# Nanobody mutations at a methyltransferase surface

A loop tryptophan distinguishes this site on a methyltransferase from Actinomycetes, where it is joined by a tyrosine, a lysine, an arginine and several small helix residues. All structures and outcomes below reflect a computed view of the interface, not laboratory measurements.

Target: MAGVYMPVSRRCGELLYTLVRATRPETVVEFGTSYGISTLYLAAAVRDNGTGHIVTTELSAVKLAAASANLAAAGVAEFVTLLGGDARDTLADVTGPVGFLLLDGWKDLYLPVLRLLEPVLSPGALVLADDLDFPELAGYLAHVRDPRNGYAGVSFPVDDGMELSCRV

Starting nanobody: QVQLVESGGGLVQAGGSLRLSCAASGILVRNYDVGWYRQAPGKERELVAGIDSEYDRTYYADSVKGRFTISRDNAKNTVYLQMNSLKPEDTAVYYCAAEKLGPDYPKYWGQGTQVTVSS

Backbone model:
């Protein structure tokens, strides 16, 4: 956290590590693996907790192959189930309990993916949504900010803005 | 109508080089993740190199790393695969494929170009 030379993604990665270490979730779900950089931070936290497992999903075959290689090279592949395909399909059979959900994939799918996983979110589960600068997220934000929907949360200015929500 | 047309294949001696081209029409390659795949007779099609649309980050299979280079020329709407230090094991039909980020967009395939590496 000290250097101004750190990439913006590194600060986000340190946040992910800290939240997973603190919450010690049985299941971590990541929507949007990309090249697996955030996945490495999540996996390091699960490893260091001594408990938990990550399910991560990515649509792009090119990114999926790169993420698989990065996880293997870092020696954390044993903590990660990497799924290829549309998140609405790949995450349909997640049984939970899900204690941490990272939303960083295709923006139109944040709310559908959240709704798919809501039945298996544990009490106190954290949902972190990245890249808030997209108008496609208005529906997602309206959902998690409406107290009738069972979330308490906060926005804060890491990267392009993040929304952190806690299942209450 | 979207078309991906591969060219540049052929017969080459081991140790030689070829440059494959994937020329696109009906899409802009800058908006797509593009992969080069190969399929040898009796084998499954495998991804050997890829370039993403967002950051031009590249992927290479271990079997080709250090020998193959993928690149994109947006002005020509074309993706290239420079193949150096070719081995007989690289003999295959090579295909390019383009996919856009988002679950509702189709994946497009070229018809393939044959690469044959003789010893």
């Amino acid at each position: 956290m000290a250097g101004v030379y750190m990439p913006v993604s590194r600060r986000c990665g340190e946040l992910l590590y800290t939240l997973v270490r603190a919450t010690r979730p049985e299941t971590v779900v990541e929507f949007g693996t990309s090249y697996g950089i955030s996945t490495l931070y999540l996996a390091a936290a699960v490893r260091d907790n001594g408990t938990g497992h990550i399910v991560t999903t990515e649509l792009s075959a090119v990114k999926l192959a790169a993420a698989s290689a990065n996880l293997a090279a870092a020696g954390v592949a044993e903590f990660v189930t990497l799924l290829g395909g549309d998140a609405r399909d790949t995450l349909a059979d997640v049984t939970g309990p899900v204690g941490f959900l990272l939303l960083d994939g295709w923006k139109d799918l944040y709310l559908p993916v959240l709704r798919l996983l809501e039945p298996v979110l544990s009490p106190g589960a954290l949902v972190l949504a990245d890249d808030l600068d997209f108008p496609e997220l208005a529906g997602y934000l309206a959902h998690v900010r409406d107290p009738r929907n069972g979330y308490a949360g906060v926005s804060f200015p890491v990267d392009d803005g993040m929304e952190l929500s806690c299942r209450v | 109508q979207v078309q991906l047309v591969e060219s540049g294949g052929g017969l080459v001696q081991a140790g030689g080089s070829l440059r494959l081209s994937c020329a696109a029409s009906g899409i802009l390659v800058r908006n797509y993740d593009v992969g080069w795949y190969r399929q040898a007779p009796g084998k499954e099609r495998e991804l050997v190199a890829g370039i993403d649309s967002e950051y031009d980050r590249t992927y290479y299979a271990d079997s080709v790393k250090g020998r193959f280079t993928i690149s994109r020329d947006n002005a020509k709407n074309t993706v290239y695969l420079q193949m150096n230090s070719l081995k007989p094991e690289d003999t295959a039909v090579y295909y390019c494929a383009a996919e856009k980020l988002g679950p509702d967009y189709p994946k497009y395939w070229g018809q393939g170009t044959q690469v044959t590496v003789s010893s």

Numbering is sequential along each chain, and all mutations are in the binder. Initially, CDR1 contacted target S60 and K63, CDR2 met target Y35, A65 and A66, and CDR3 reached target S60, A61, K63, R88 and W106.

## Y32K/Y55W/R57M

Binder R57 lay against target Y35, while neither tyrosine had a steady partner. The mutations were predicted to strongly disfavor complex formation. No reliable pose emerged, and the sparse original contacts did not explain why.

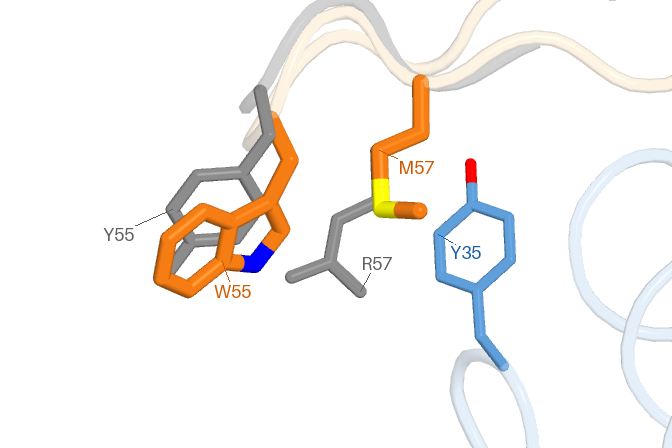
Y55W/R57M overlaid on the earlier pose near target Y35, with old side chains gray, new ones orange and target residues blue. Here and below, any dashes link polar atoms that lie close in one sampled model; only those that persist from model to model count as bonds in the text.

## R57M/D104N/P106K

Binder R57 rested on target Y35, binder D104 formed a salt bridge with target R88, and binder P106 had no steady partner. These swaps produced a much stronger predicted binder, which became the best design so far.

M57 packed against target Y5 and Y35, plausibly because flexible, nonpolar methionine suits aromatic rings. N104 and K106 made no steady contact, but the binder's P103 backbone now hydrogen-bonded to target R88, and its Y105 met target L59. Contacts with target K63 (from D33) and W106 (from P103) were lost. No single mutation could be credited.

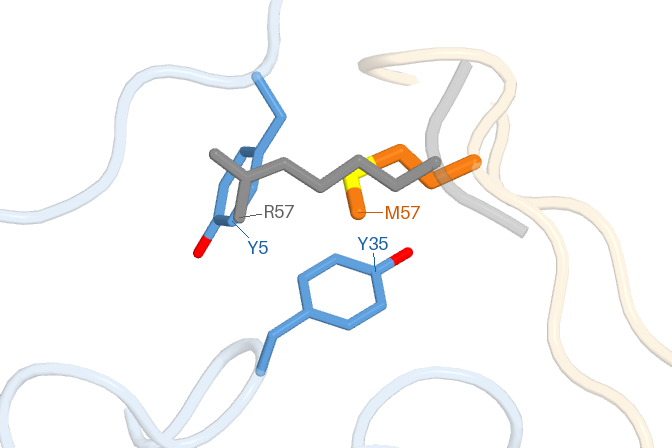
R57M beside target Y5 and Y35.

## D52F/Y55D/P103V

Binder D52 hydrogen-bonded to target Y35 and touched K63. Binder Y55 met target Y5, and binder P103 contacted target R88 and D108. The predicted result was a large setback. The pose became uncertain, perhaps because phenylalanine could not replace the hydrogen bond and aspartate offered little aromatic packing.

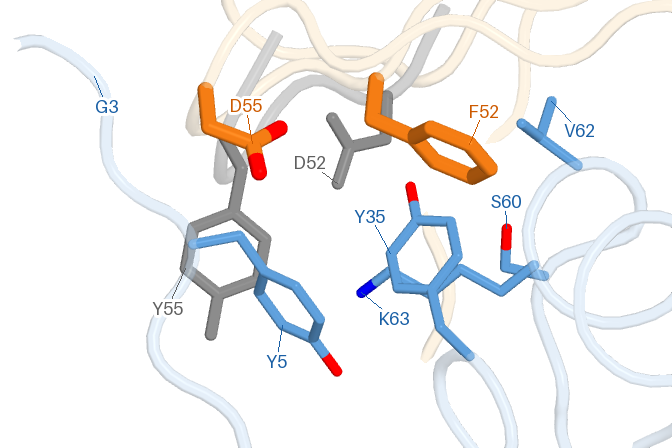
D52F/Y55D overlaid on the earlier pose near target Y5, Y35 and K63.

## D52N/Y55W/Y59T

Binder D52 contacted target Y35 and K63, binder Y55 met target Y5, and binder Y59 covered target A65 and A66. The variant's modelled hold was far looser. It had no dependable pose. Losing a negative charge near the lysine or a ring over the alanines may have contributed.

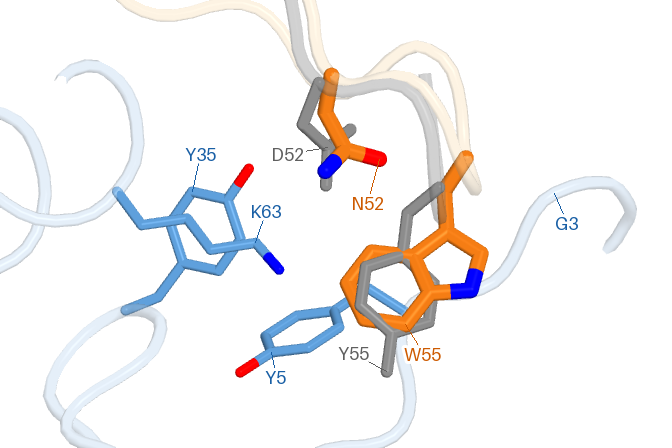
D52N/Y55W overlaid on the earlier pose near target Y5, Y35 and K63.

## P103A/Y105T

Binder P103 contacted target R88 and D108, and binder Y105 leaned on target L59. The pair was computed to disfavor complex formation markedly. The bond to R88 and packing on L59 survived, but A103 missed target D108 and binder E99 stopped packing on target A61. Smaller side chains and lost proline rigidity may have loosened CDR3.

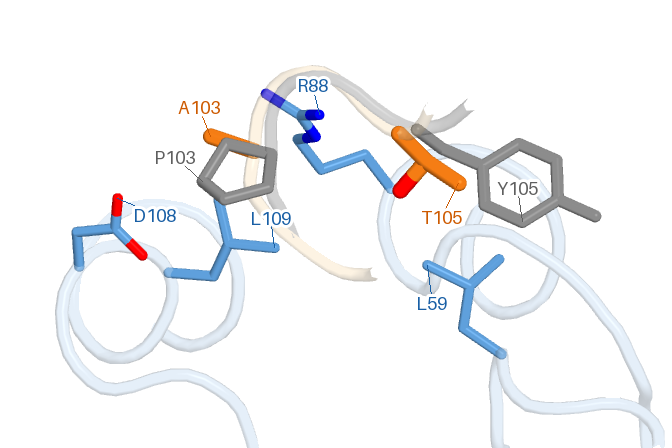
P103A/Y105T beside target L59, R88 and D108.

## G50L/G102Y/P103W

Binder G50 grazed target V62, binder G102 brushed target L59 and W106, and binder P103 met target R88 and D108. The binder ended up far weaker in the prediction. Its placement was unresolved, possibly because three bulky replacements crowded the interface or reshaped the loops.

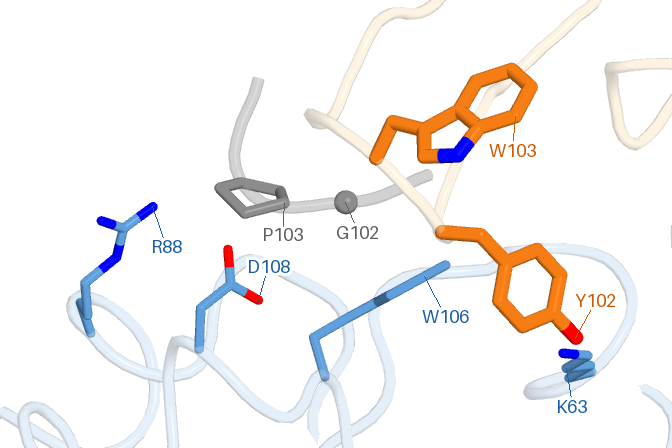
G102Y/P103W overlaid on the earlier pose near target R88, W106 and D108.

## Y55R/Y59H/L101D

Binder Y55 touched target Y5, binder Y59 covered target A65 and A66, and binder L101 nestled against target L59, S60 and W106. This was a major predicted setback. R55 and H59 kept their partners, but D101 lay near target E58, and the bond to target R88 disappeared. Charge repulsion and lost hydrophobic packing probably outweighed new contacts elsewhere.

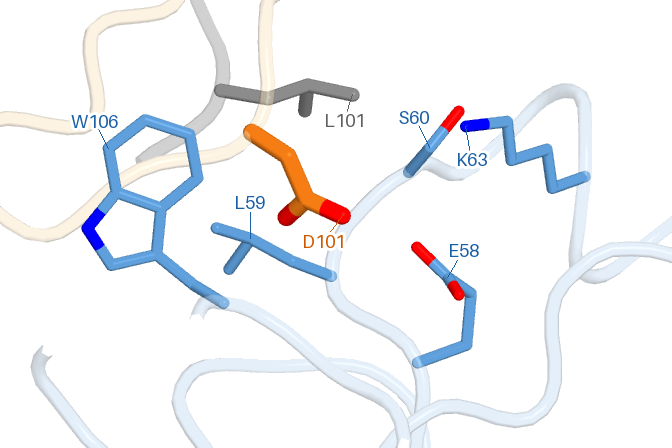
L101D beside target E58, L59, S60 and W106.

## Y55W/M57F/P103Y

Binder Y55 met target Y5, binder M57 spanned target Y5 and Y35, and binder P103 contacted target R88 and D108. The predicted grip was much looser. W55 spread over target V4, Y5, M6 and Y35, while F57 met target Y35 and A66. Y103 packed on target D108 and L109 without bonding to R88, a loss that broader packing may not have offset.

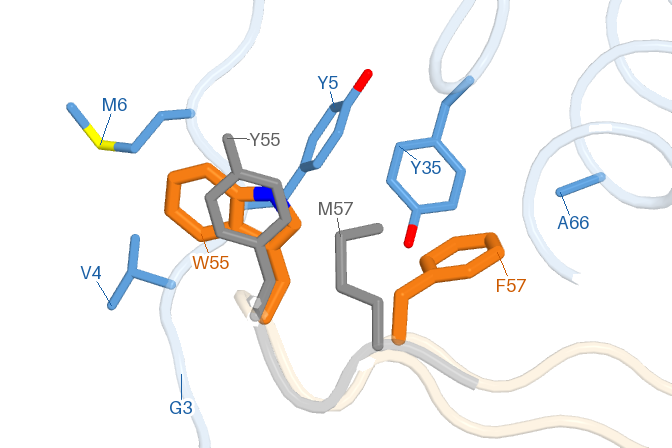
Y55W/M57F beside target V4, Y5, M6, Y35 and A66.

## D52K/L101M/Y105W

Binder D52 contacted target Y35 and K63, binder L101 met target L59, S60 and W106, and binder Y105 also touched L59. Modelling indicated that these mutations heavily disfavored complex formation. No trustworthy pose was found. Placing a lysine beside target K63 was one plausible cause.

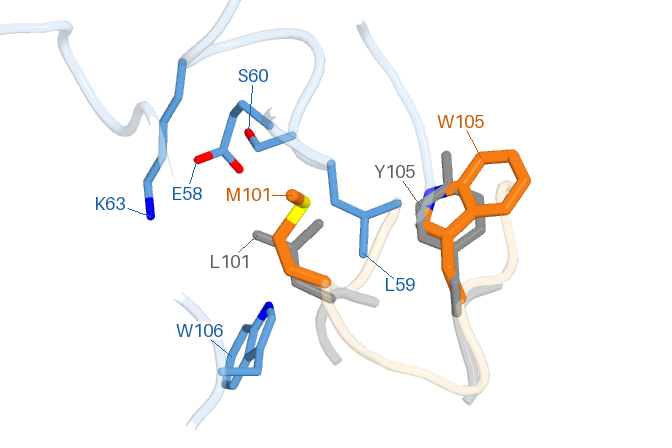
L101M/Y105W overlaid on the earlier pose near target L59, S60 and W106.

## E99L/L101W/Y105W

Binder E99 hydrogen-bonded to the target A61 backbone, binder L101 met target L59, S60 and W106, and binder Y105 touched L59. The substitutions gave a weaker predicted binder. All three new residues packed on target L59, W101 retained target W106, and W105 hydrogen-bonded to target D86. Leucine could not keep the bond to A61, which may have outweighed the gains.

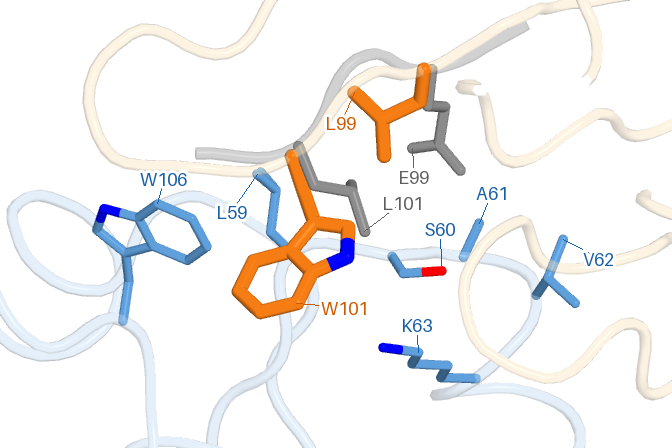
E99L/L101W beside target L59, S60, A61 and W106.

## L28S/Y55W

Binder L28 had no steady partner, and binder Y55 rested on target Y5. The pair was a predicted improvement and was carried forward. W55 reached target V4, Y5 and Y35, while S28 made no steady contact. The larger ring may have helped, although an indirect effect of serine was also possible.

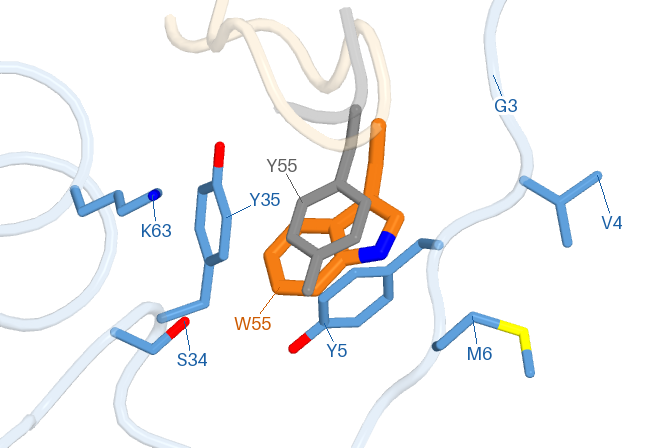
Y55W beside target V4, Y5 and Y35.

## I51P/P103L/Y105M

Binder I51 skimmed target V62, binder P103 contacted target R88 and D108, and binder Y105 met target L59. The computed hold was far looser than that of the best design so far. The pose was uncertain, perhaps because adding one proline and removing another disturbed both loops.

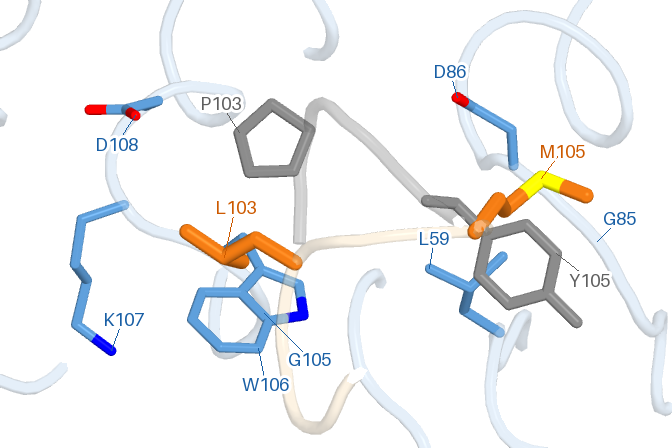
P103L/Y105M overlaid on the earlier pose near target L59, W106 and D108.

## N31D/Y32K/V34T

Binder N31 and Y32 lacked steady partners, and binder V34 grazed target V62. The mutations were predicted to favor complex formation, giving a new best design so far. D31 and K32 made no steady contact and T34 still only brushed V62, so contacts did not explain the gain.

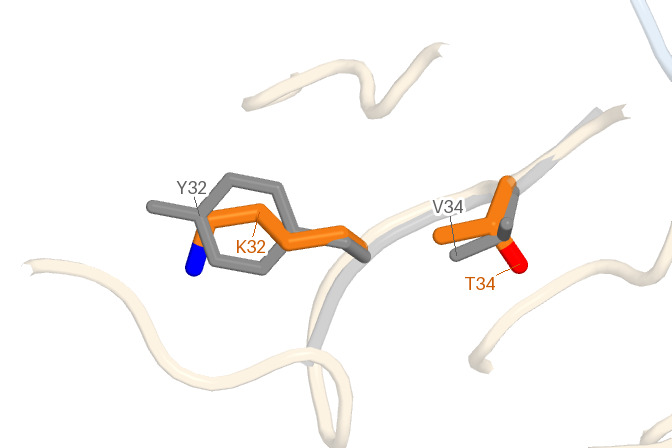
Y32K/V34T, with no target residue close enough to draw.

## Y59L/Y105H

Binder Y59 covered target A65 and A66, and binder Y105 rested on target L59. The swaps left a much weaker predicted binder. No reliable pose remained, suggesting that at least one tyrosine supplied packing its smaller replacement could not.

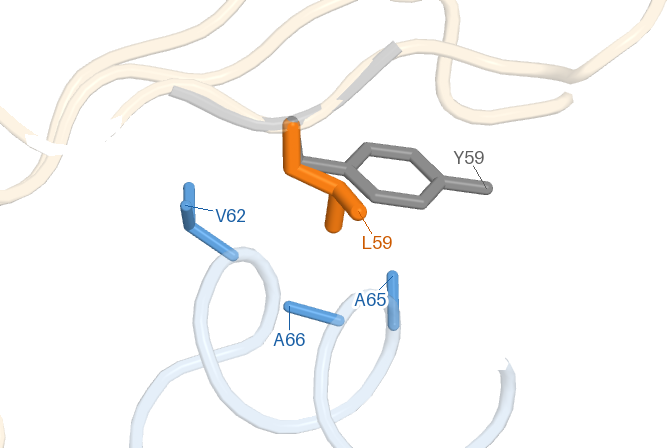
Y59L overlaid on the earlier pose near target V62, A65 and A66.

## T34V/W55Y

Binder T34 skimmed target V62, and binder W55 packed on target Y5 and Y35. These reversions were predicted to be roughly neutral and were not kept. V34 still grazed V62, while Y55 met target V4, Y5 and M6. Either ring apparently served, so the earlier gains may have owed more to mutations at binder positions 28, 31 and 32.

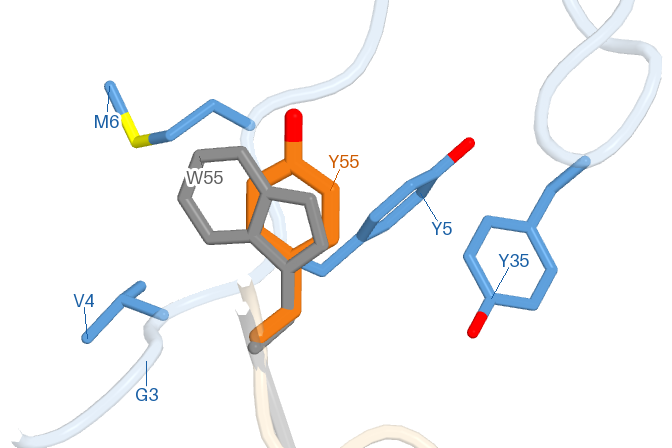
W55Y beside target V4, Y5, M6 and Y35.

## E54Y/E99R

Binder E54 formed a salt bridge with target K63, and binder E99 touched target S60 and bonded to the A61 backbone. The variant's expected hold was much looser. Its pose was unresolved, plausibly because both acidic contacts were removed and a positive charge was introduced near K63.

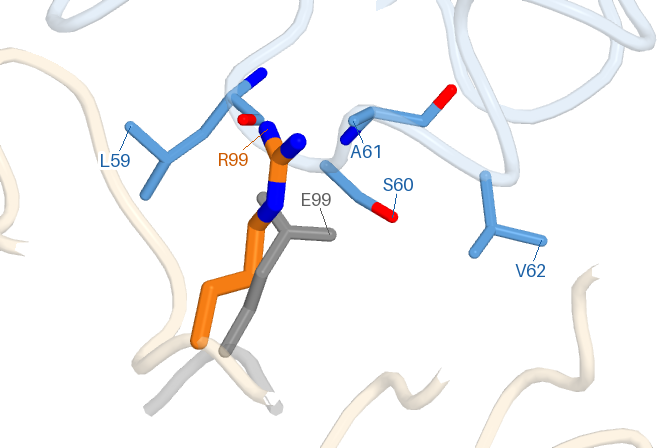
E99R overlaid on the earlier pose near target S60, A61 and V62.

## D33E/D56Y/K107G

Binder D33 hydrogen-bonded to target S60, touched V62 and formed a salt bridge with K63. Binder D56 had no steady partner, and binder K107 brushed target A61. The mutations were predicted to disfavor complex formation sharply. No dependable pose emerged. Glutamate may have been too long for aspartate's network, although the other changes could also have contributed.

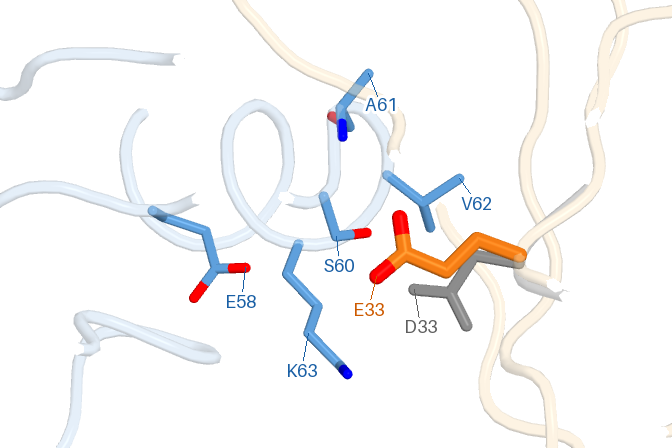
D33E overlaid on the earlier pose near target S60, V62 and K63.

## The resulting design

The best design overall carried L28S/N31D/Y32K/V34T/Y55W/R57M/D104N/P106K. It had a confidently modelled interface and was predicted to bind far better than the start. It included all three mutations of the unsuccessful first design, suggesting that their effects depended on context.

Final nanobody: QVQLVESGGGLVQAGGSLRLSCAASGISVRDKDTGWYRQAPGKERELVAGIDSEWDMTYYADSVKGRFTISRDNAKNTVYLQMNSLKPEDTAVYYCAAEKLGPNYKKYWGQGTQVTVSS

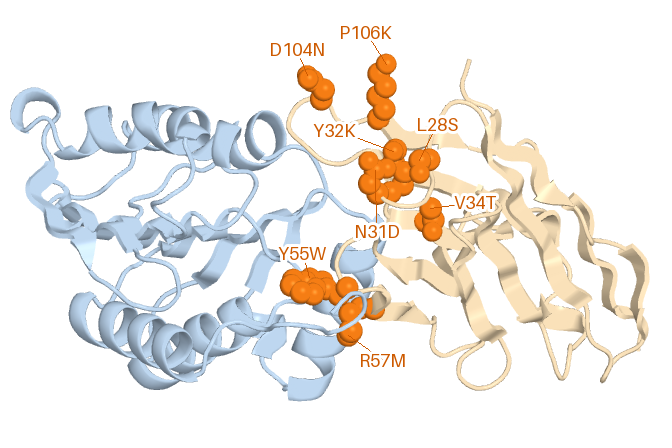
The final complex, with the target pale blue, the binder pale orange and mutated side chains as orange spheres.

## What the predictions favor

Because mutations were made in groups, individual preferences remain inferences. The predictions favored acidic binder residues around target S60, A61 and K63, namely D33, D52, E54 and E99, with D52 also bonding to target Y35. Nonpolar packing came from tryptophan or tyrosine at binder position 55 and methionine at 57 against target Y5 and Y35, and from binder Y59 over target A65 and A66. In CDR3, they favored L101 against target L59 and W106, P103 beside target R88 and D108, and Y105 on target L59.

The changes to avoid were removing or reversing those negative charges, placing an acid at binder position 101 near target E58, and replacing binder Y59, P103 or Y105. Added bulk and extra contacts did not by themselves improve predicted binding.